The target is the Sm domain of probable U6 snRNA-associated Sm-like protein LSm2 from Dictyostelium discoideum.

Target sequence: LFFSFYKSLVGKEITVELKNDLSITGLLQSVDQFLNIKLKDIKVNEEDKYPYMISVKNCFIRGSVVRYVHLPAED

Starting antibody Fv, with heavy (HC) and light (LC) chains each numbered sequentially: VH: QVQLVQSGAEVKKPGASVKVSCKGSGYNFKRATIHWVRQAPGQRLEWIGEILPRYGSPKYNQKFKGRVTLTVDISASTAYMELSSLRSEDTAVYYCARTDSFDNEEIWGQGTLVTVSS VL: DVVMTQSPLSLPVTPGEPASISCRSSQSLLDPFGDNYLNWYLQKPGQSPQLLIYGASNRASGVPDRFSGSGSGTDFTLKISRVEAEDVGVYYCMQDFYDPDTFGQGTKVEIK

The two are predicted to dock like this:
Amino acid sequence: LFFSFYKSLVGKEITVELKNDLSITGLLQSVDQFLNIKLKDIKVNEEDKYPYMISVKNCFIRGSVVRYVHLPAED
Amino acid sequence: QVQLVQSGAEVKKPGASVKVSCKGSGYNFKRATIHWVRQAPGQRLEWIGEILPRYGSPKYNQKFKGRVTLTVDISASTAYMELSSLRSEDTAVYYCARTDSFDNEEIWGQGTLVTVSS
Amino acid sequence: DVVMTQSPLSLPVTPGEPASISCRSSQSLLDPFGDNYLNWYLQKPGQSPQLLIYGASNRASGVPDRFSGSGSGTDFTLKISRVEAEDVGVYYCMQDFYDPDTFGQGTKVEIK
């Protein structure tokens, strides 16, 4: 389980690829032990559809829908 | 020190447009979000929209339905809010405010009075 | 839009005494991580708003410890343990959980 690795990315820009092929880029604010993810300052891509999002500003992603997390370029 | 300085007061007629500038200094302009908020006389604060200069993509309060345009000029460390098709109810003080996810500091500009009258 | 409702709207105070302002949101502001998206601002006469409290209970930089925030979900409170003359102005709660960000009506605090 790589929870401690994901916690080390808090404060960095990451890209999360979902199982439905949607990708979301933003600032990693929080992650929990179930790999649920909170992103802040997400990149707005011309009215992207968010079928389950609360707000573009605060994006919450269930760990169960995550396929990949792409590391920041400056790692 | 972090500072936001806005352009001066404007008097406009109904149907015109206004463009308010907000110049930032003392911080990494590209990194921090600029919010625009207005306050009509005697009324509550009203959020207009925001822009993160790094991405250049604004987000708008739907109430303004394509009448507002937010832009940035990163080289000038300046954000702009343009409001078109002005109505008398758009008379307000317009503020810019800066937030930054890395320093938990929120700084407001001094405000720009826009008066719309015939 | 999320409706933010403040109480009272006018609050005359005596310096040195406590004050309390209530804010209720029409929707819960609590996220799955246990964070609340409720902020308090003070607008002193003739000035721009200034952030006092973020995340329901965290004081912003430079804000005196006589200001405290509490609450969760839909009900929030700002307390001033000992009101001072410089604390006069209009206090606003604001939510930034749902689009658009929305403010309360304001509570005018003044010395009686």
């Amino acid at each position: 389980l790589f929870f401690s690795f994901y916690k080390s990315l808090v404060g960095k820009e990451i890209t999360v690829e979902l199982k439905n092929d949607l990708s979301i880029t933003g600032l990693l604010q929080s992650v929990d032990q179930f790999l649920n993810i909170k992103l802040k300052d997400i990149k707005v891509n011309e009215e992207d559809k968010y079928p389950y999002m609360i707000s573009v500003k605060n994006c919450f992603i269930r760990g169960s829908v995550v396929r990949y997390v792409h590391l920041p370029a400056e790692d | 020190q972090v500072q936001l300085v806005q352009s001066g007061a404007e008097v406009k007629k109904p149907g015109a447009s206004v463009k308010v500038s907000c110049k930032g200094s003392g911080y990494n302009f590209k990194r921090a979000t600029i919010h625009w908020v207005r306050q009509a006389p005697g009324q509550r604060l009203e959020w207009i929209g925001e822009i993160l200069p790094r991405y250049g993509s604004p987000k708008y309060n739907q109430k303004f339905k394509g009448r507002v345009t937010l832009t940035v000029d990163i080289s000038a460390s300046t954000a702009y809010m343009e409001l078109s098709s002005l109505r008398s109810e758009d008379t307000a003080v317009y503020y810019c405010a800066r937030t930054d996810s890395f320093d938990n500091e929120e700084i407001w500009g001094q405000g720009t009075l826009v008066t719309v009258s015939s | 839009d999320v409706v933010m409702t403040q109480s009272p709207l006018s609050l005359p105070v005596t310096p040195g005494e406590p004050a309390s302002i209530s804010c209720r949101s029409s929707q819960s502001l609590l996220d799955p991580f246990g964070d609340n998206y409720l902020n308090w601002y003070l607008q002193k006469p003739g000035q721009s708003p200034q952030l006092l409290i973020y995340g329901a209970s965290n004081r912003a930089s430079g804000v005196p410890d006589r200001f405290s925030g509490s609450g969760s979900g839909t009900d929030f409170t700002l307390k001033i343990s000992r009101v001072e003359a410089e604390d006069v102005g209009v206090y606003y709660c604001m939510q930034d959980f749902y689009d658009p960000d929305t403010f309360g009506q304001g509570t005018k605090v003044e010395i009686k």

All structures and outcomes here come from computed predictions, not measurements.

## Mutant 1

Q: What is the expected effect of LC D99L on binding?

A: It is expected to enhance binding. LC Asp99, in CDR-L3, only grazes target Ser55 and Val56, whereas leucine packs against Ser55 and Lys57. Lysine has a long hydrocarbon stem beneath its charge, which probably suits a nonpolar neighbour. This mutant becomes the running best.

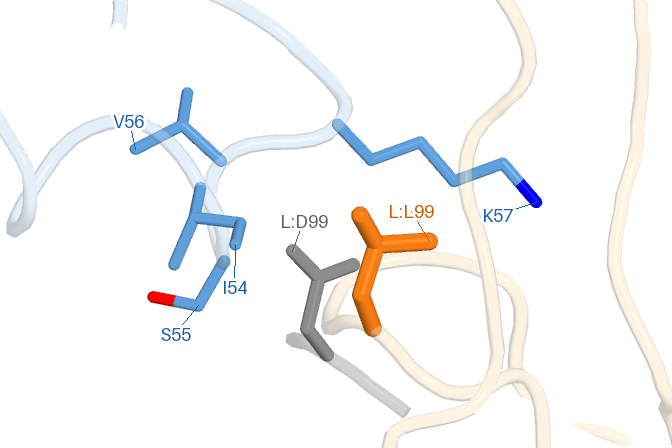
LC D99L, with the old side chain gray, the new one orange, and target Ile54 to Lys57 blue. In every panel, a dashed line is a polar contact in that particular model; the text follows the consensus of the predictions, so the two can differ.

## Mutant 2

Q: Do HC T33K, S57L and S101P, with LC L99D, help or hurt?

A: They hurt predicted binding. HC Lys33 forms a salt bridge with target Asp41, LC Asp99 forms one with target Lys57, and HC Leu57 rests on target Lys43. HC Pro101 trades serine's hydrogen bond to target Asp41 for packing. The new charge pairs may not repay the cost of shedding water, though no single edit can be blamed.

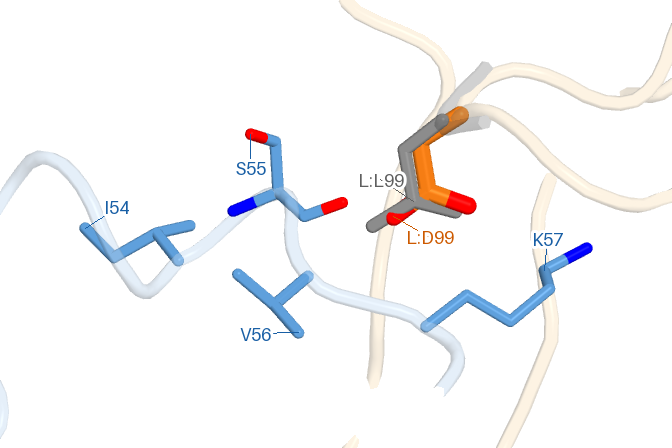
LC L99D beside target Ile54 to Lys57.

## Mutant 3

Q: If a mutant with HC F102M and N104Y were built, would it beat the running best?

A: Probably not; they are predicted to be even. In CDR-H3, Met102 keeps phenylalanine's contact with target Gly11 but loses Leu27. HC Tyr104 hydrogen-bonds to target Gln29, where asparagine had no lasting contact. Gain and loss may cancel.

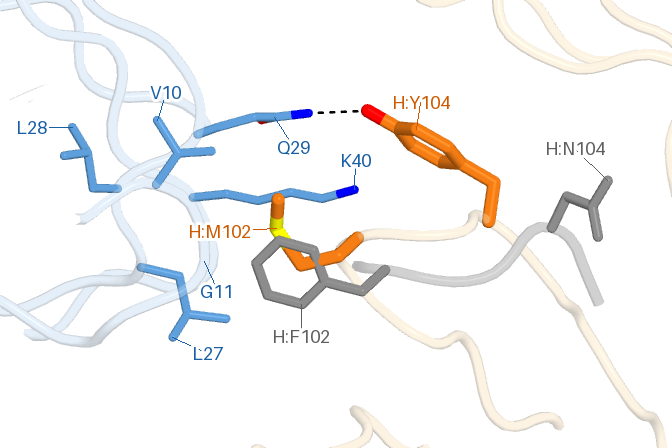
HC F102M and N104Y near target Gly11, Leu27, Gln29 and Lys40.

## Mutant 4

Q: What happens to affinity when HC T33P and F102M are introduced?

A: Predicted affinity holds steady. In CDR-H1, the proline ring sits against target Asp41, which threonine only brushed. HC Met102 again gives up target Leu27, although HC Arg54 now reaches it, and HC Glu50 loses its salt bridge to target Lys57. The contacts shift without an evident net benefit.

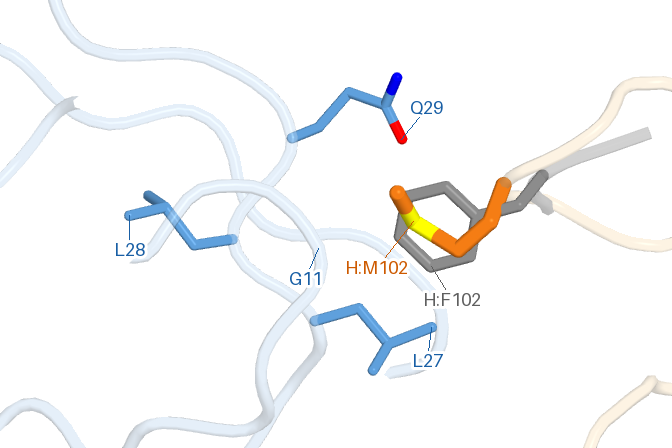
HC F102M near target Gly11, Leu27, Leu28 and Gln29.

## Mutant 5

Q: Do LC Y37T and L99M give the target a stronger partner than the running best?

A: No, an equivalent one, as modelled. The short LC Thr37 loses tyrosine's hydrogen bond to target Lys38 and scarcely reaches Asn58. LC Met99 lies against target Ile54 and Lys57 and makes a backbone-to-backbone hydrogen bond with Ser55. Methionine seems a workable substitute for leucine and may offset the lost tyrosine.

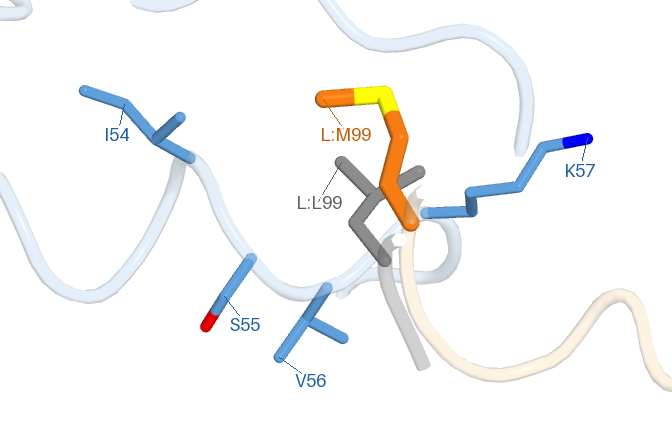
LC L99M beside target Ile54 to Lys57.

## Mutant 6

Q: Are HC F102M and LC L99I predicted to strengthen or weaken binding?

A: Neither; predicted binding stays about the same. LC Ile99 covers target Ser55 and Lys57 as leucine does, suggesting that nonpolar bulk matters more here than exact shape. HC Met102 once more keeps target Gly11 and lets go of Leu27.

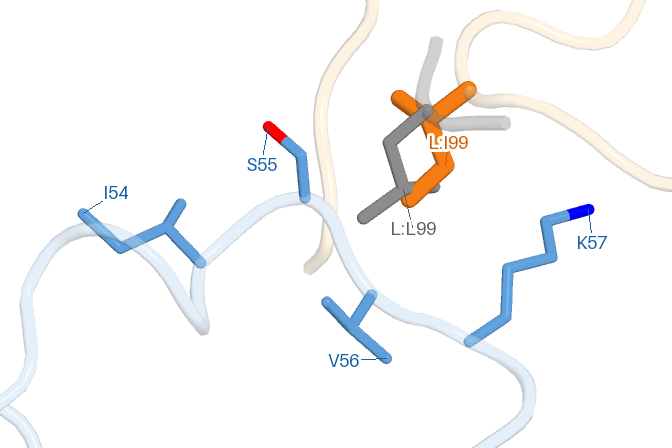
LC L99I beside target Ile54 to Lys57.

## Mutant 7

Q: What effect should we expect from LC D31Q and Y37H?

A: They are expected to diminish binding greatly. In the running best, both CDR-L1 residues hold target Lys38, LC Asp31 by a salt bridge and LC Tyr37 by a hydrogen bond. Glutamine lacks the charge and histidine is shorter, so a loosened grip on that lysine is plausible. The mutant cannot be placed reliably on the target, however, so its contacts are unknown.

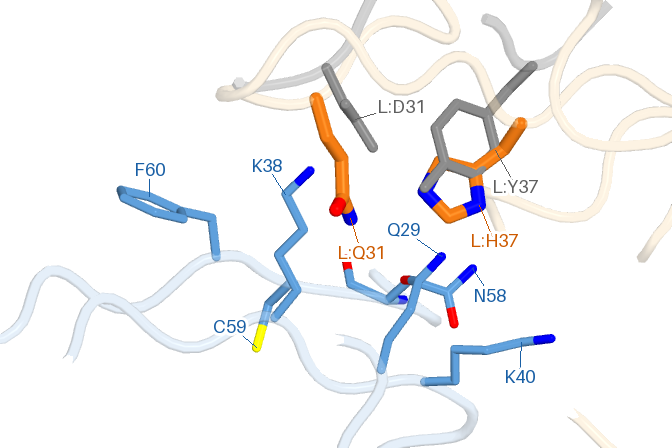
LC D31Q and Y37H with target Lys38, Asn58 and Phe60.

## Mutant 8

Q: Does combining HC A32S, T33K and S57E with LC L99D help or hurt?

A: It hurts, according to the prediction. Salt bridges form from HC Lys33 to target Asp41, HC Glu57 to target Lys43, and LC Asp99 to target Lys57, while HC position 32 stays out of contact. But HC Glu57 approaches the like charge of target Glu47, and LC Asp99 loses leucine's packing on target Ser55. Mutant 2 shares HC T33K and LC L99D, making both suspects.

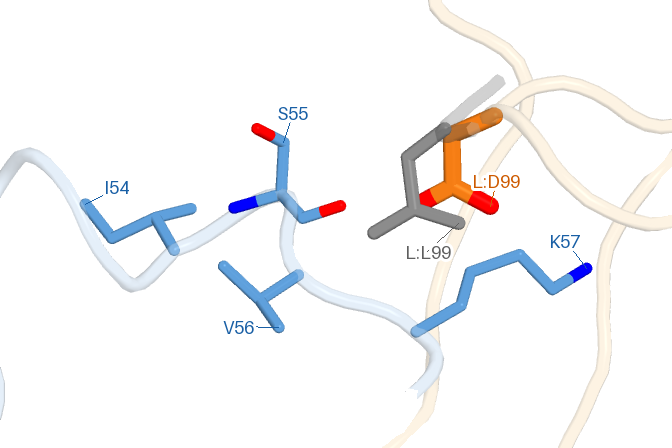
LC L99D with target Ile54, Ser55, Val56 and Lys57.

## Mutant 9

Q: Would a mutant carrying HC T33P, S57T, F102M and N104Y beat the running best?

A: Most likely, yes; computed binding improves, and it becomes the running best. HC Pro33 settles on target Asp41, and HC Met102 on target Gly11 and Gln29. HC Thr57 and Tyr104 merely skim target Ile42 and Lys40, respectively, while HC Lys59 gains a hydrogen bond to the backbone of target Val56. Apart from S57T, these edits made no difference in smaller groupings, so the gain may come from S57T or from the combination.

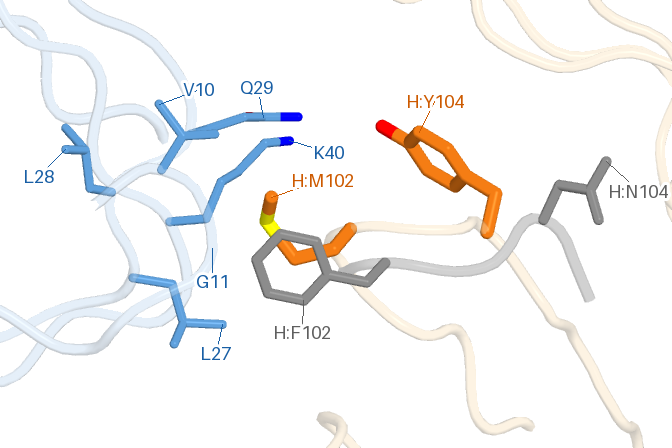
HC F102M and N104Y with target Gly11, Leu27, Gln29 and Lys40.

## Mutant 10

Q: What does LC A56G do to affinity?

A: Modelled affinity holds steady, and the edit is left behind. Neither alanine nor glycine at this CDR-L2 position keeps contact with the target. LC Phe97 loses a backbone hydrogen bond to target Asn58 at no apparent cost.

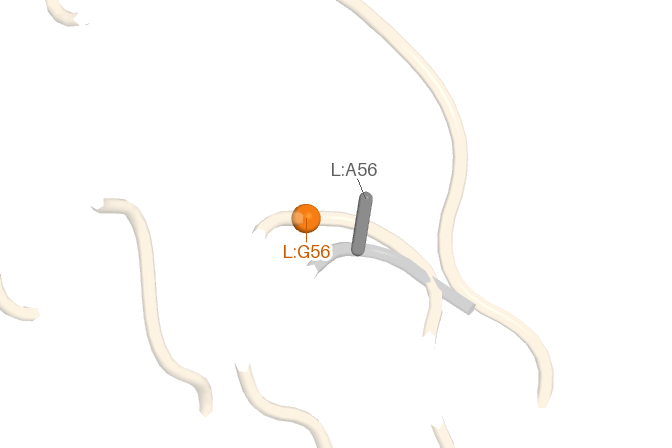
LC A56G, with no target residue close enough to draw.

## Mutant 11

Q: Do HC R31K and E106Q make a stronger partner than the running best?

A: Yes, a stronger one in the prediction, and both edits carry forward. HC Lys31 grazes target Asp41 just as arginine did, and HC position 106 has no stable target contact before or after. HC Met102 even loses target Gly11. The contacts do not explain this gain.

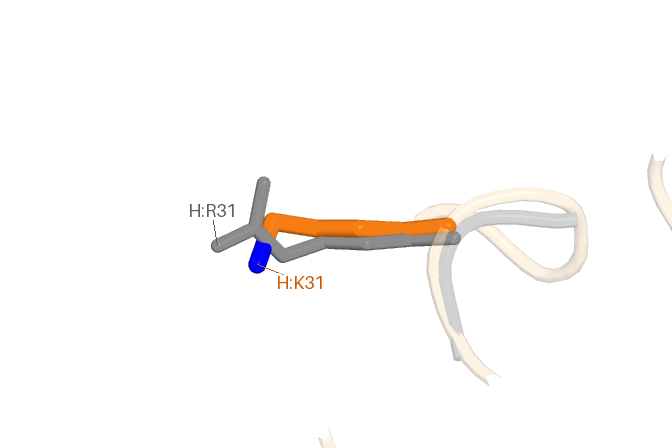
HC R31K, with no target residue near enough to show.

## Mutant 12

Q: Is HC Y55N predicted to strengthen or weaken binding?

A: It is predicted to weaken it. HC Tyr55, in CDR-H2, hydrogen-bonds to target Glu13 and leans on Lys43. Asparagine keeps only the Lys43 contact, probably because it is too short to reach both. Neighbouring contacts rearrange, but a new salt bridge from HC Arg54 to target Asp41 does not appear to compensate.

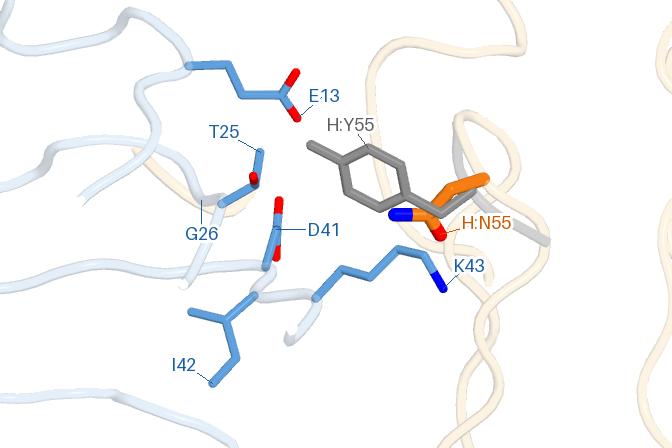
HC Y55N near target Glu13, Thr25, Asp41 and Lys43.

## Mutant 13

Q: How are LC D96W and L99T expected to affect binding?

A: They are expected to diminish it slightly. LC Trp96 presses against target Lys40 and Asn58, where aspartate made only glancing contact with the target. LC Thr99 hydrogen-bonds to the backbone of target Ser55 but loses leucine's packing on Lys57. That fits a preference for a larger nonpolar residue at LC position 99, though the tryptophan could also be responsible.

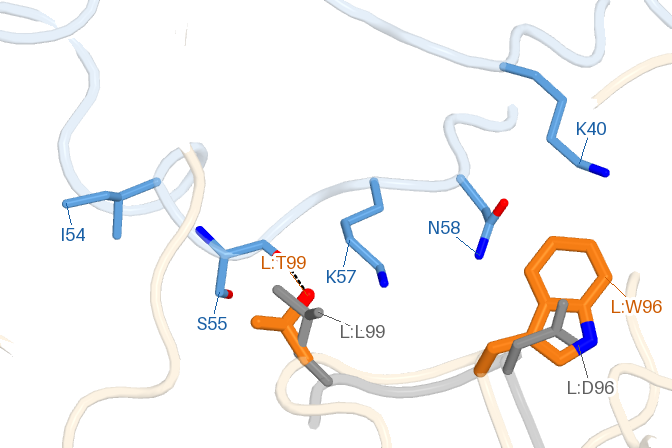
LC L99T and D96W near target Lys40, Ser55, Lys57 and Asn58.

## Mutant 14

Q: Do HC P58A and T99I help or hurt?

A: They help predicted binding slightly, giving a new running best. Neither position holds on to the target before or after. Elsewhere, HC Met102 gains packing on target Lys40, and LC Asp96 a backbone hydrogen bond to target Asn58. The effect may be indirect, through how the loops sit.

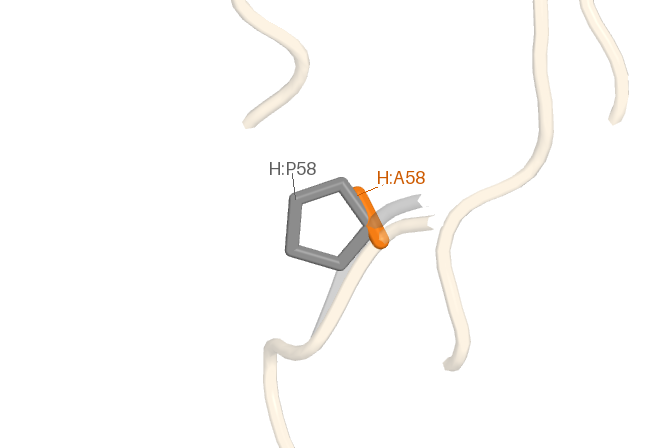
HC P58A, with no target residue within drawing range.

## Mutant 15

Q: With HC P33T, A58P, M102F and Y104N, would the binder beat the running best?

A: Probably not; it is predicted to fall far short. These edits restore starting residues. HC Phe102 lies on target Val10 and Gly11, leaving the Leu27, Gln29 and Lys40 surface that methionine covered. HC Thr33 hardly reaches target Asp41, and HC Leu52 loses its packing there too. Losing these packed surfaces probably drives the drop, though each edit's share is unknown.

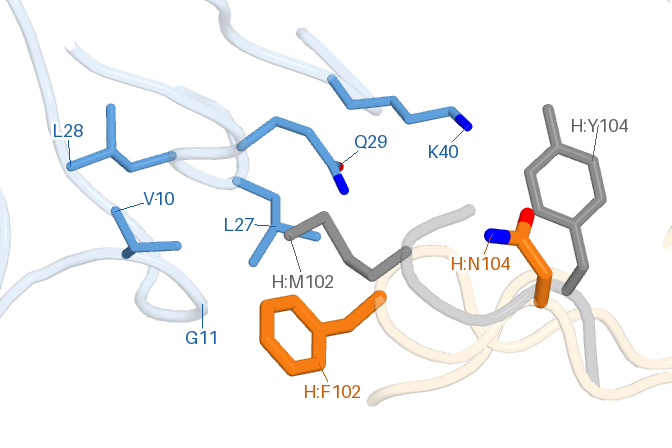
HC M102F and Y104N near target Val10, Gly11, Leu27, Gln29 and Lys40.

## The overall best

Mutant 14 is the overall best, carrying LC D99L and HC R31K, T33P, S57T, P58A, T99I, F102M, N104Y and E106Q. It is predicted to bind far better than the start, with moderate confidence in the modelled interface.

Final sequence: VH: QVQLVQSGAEVKKPGASVKVSCKGSGYNFKKAPIHWVRQAPGQRLEWIGEILPRYGTAKYNQKFKGRVTLTVDISASTAYMELSSLRSEDTAVYYCARIDSMDYEQIWGQGTLVTVSS VL: DVVMTQSPLSLPVTPGEPASISCRSSQSLLDPFGDNYLNWYLQKPGQSPQLLIYGASNRASGVPDRFSGSGSGTDFTLKISRVEAEDVGVYYCMQDFYLPDTFGQGTKVEIK

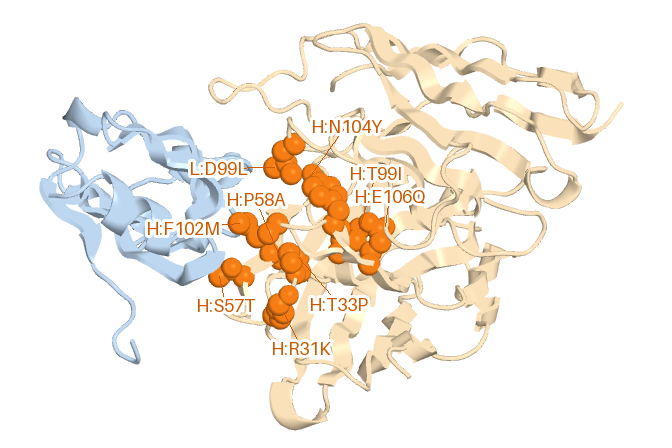
The final complex, with the target pale blue, the binder pale orange, and side chains that differ from the start as orange spheres.

## What this target wants

On the light chain, the predictions favor acidic LC Asp31 and Asp35 and hydrogen-bonding LC Tyr37 around target Lys38. Aromatic LC Phe33 and Phe97 pack against target Phe60, and LC Asp101 pairs with target Lys57. Several of these positions were never varied, so their support comes from contacts alone. At LC position 99, leucine is favored over aspartate, and isoleucine or methionine appears tolerated.

On the heavy chain, the predictions favor HC Tyr55 reaching target Glu13, and HC Pro33 and Met102 as part of a combination, packing on target Asp41 and on Leu27, Gln29 and Lys40, respectively. HC Ser101 adds a hydrogen bond to target Asp41, and HC Lys59 bonds to the target backbone.

The predictions argue against replacing LC Asp31 and Tyr37 together, shortening HC Tyr55, or pairing lysine at HC position 33 with aspartate at LC position 99. Even beside charged target residues, designs with nonpolar packing at those last positions fare better than designs with extra salt bridges.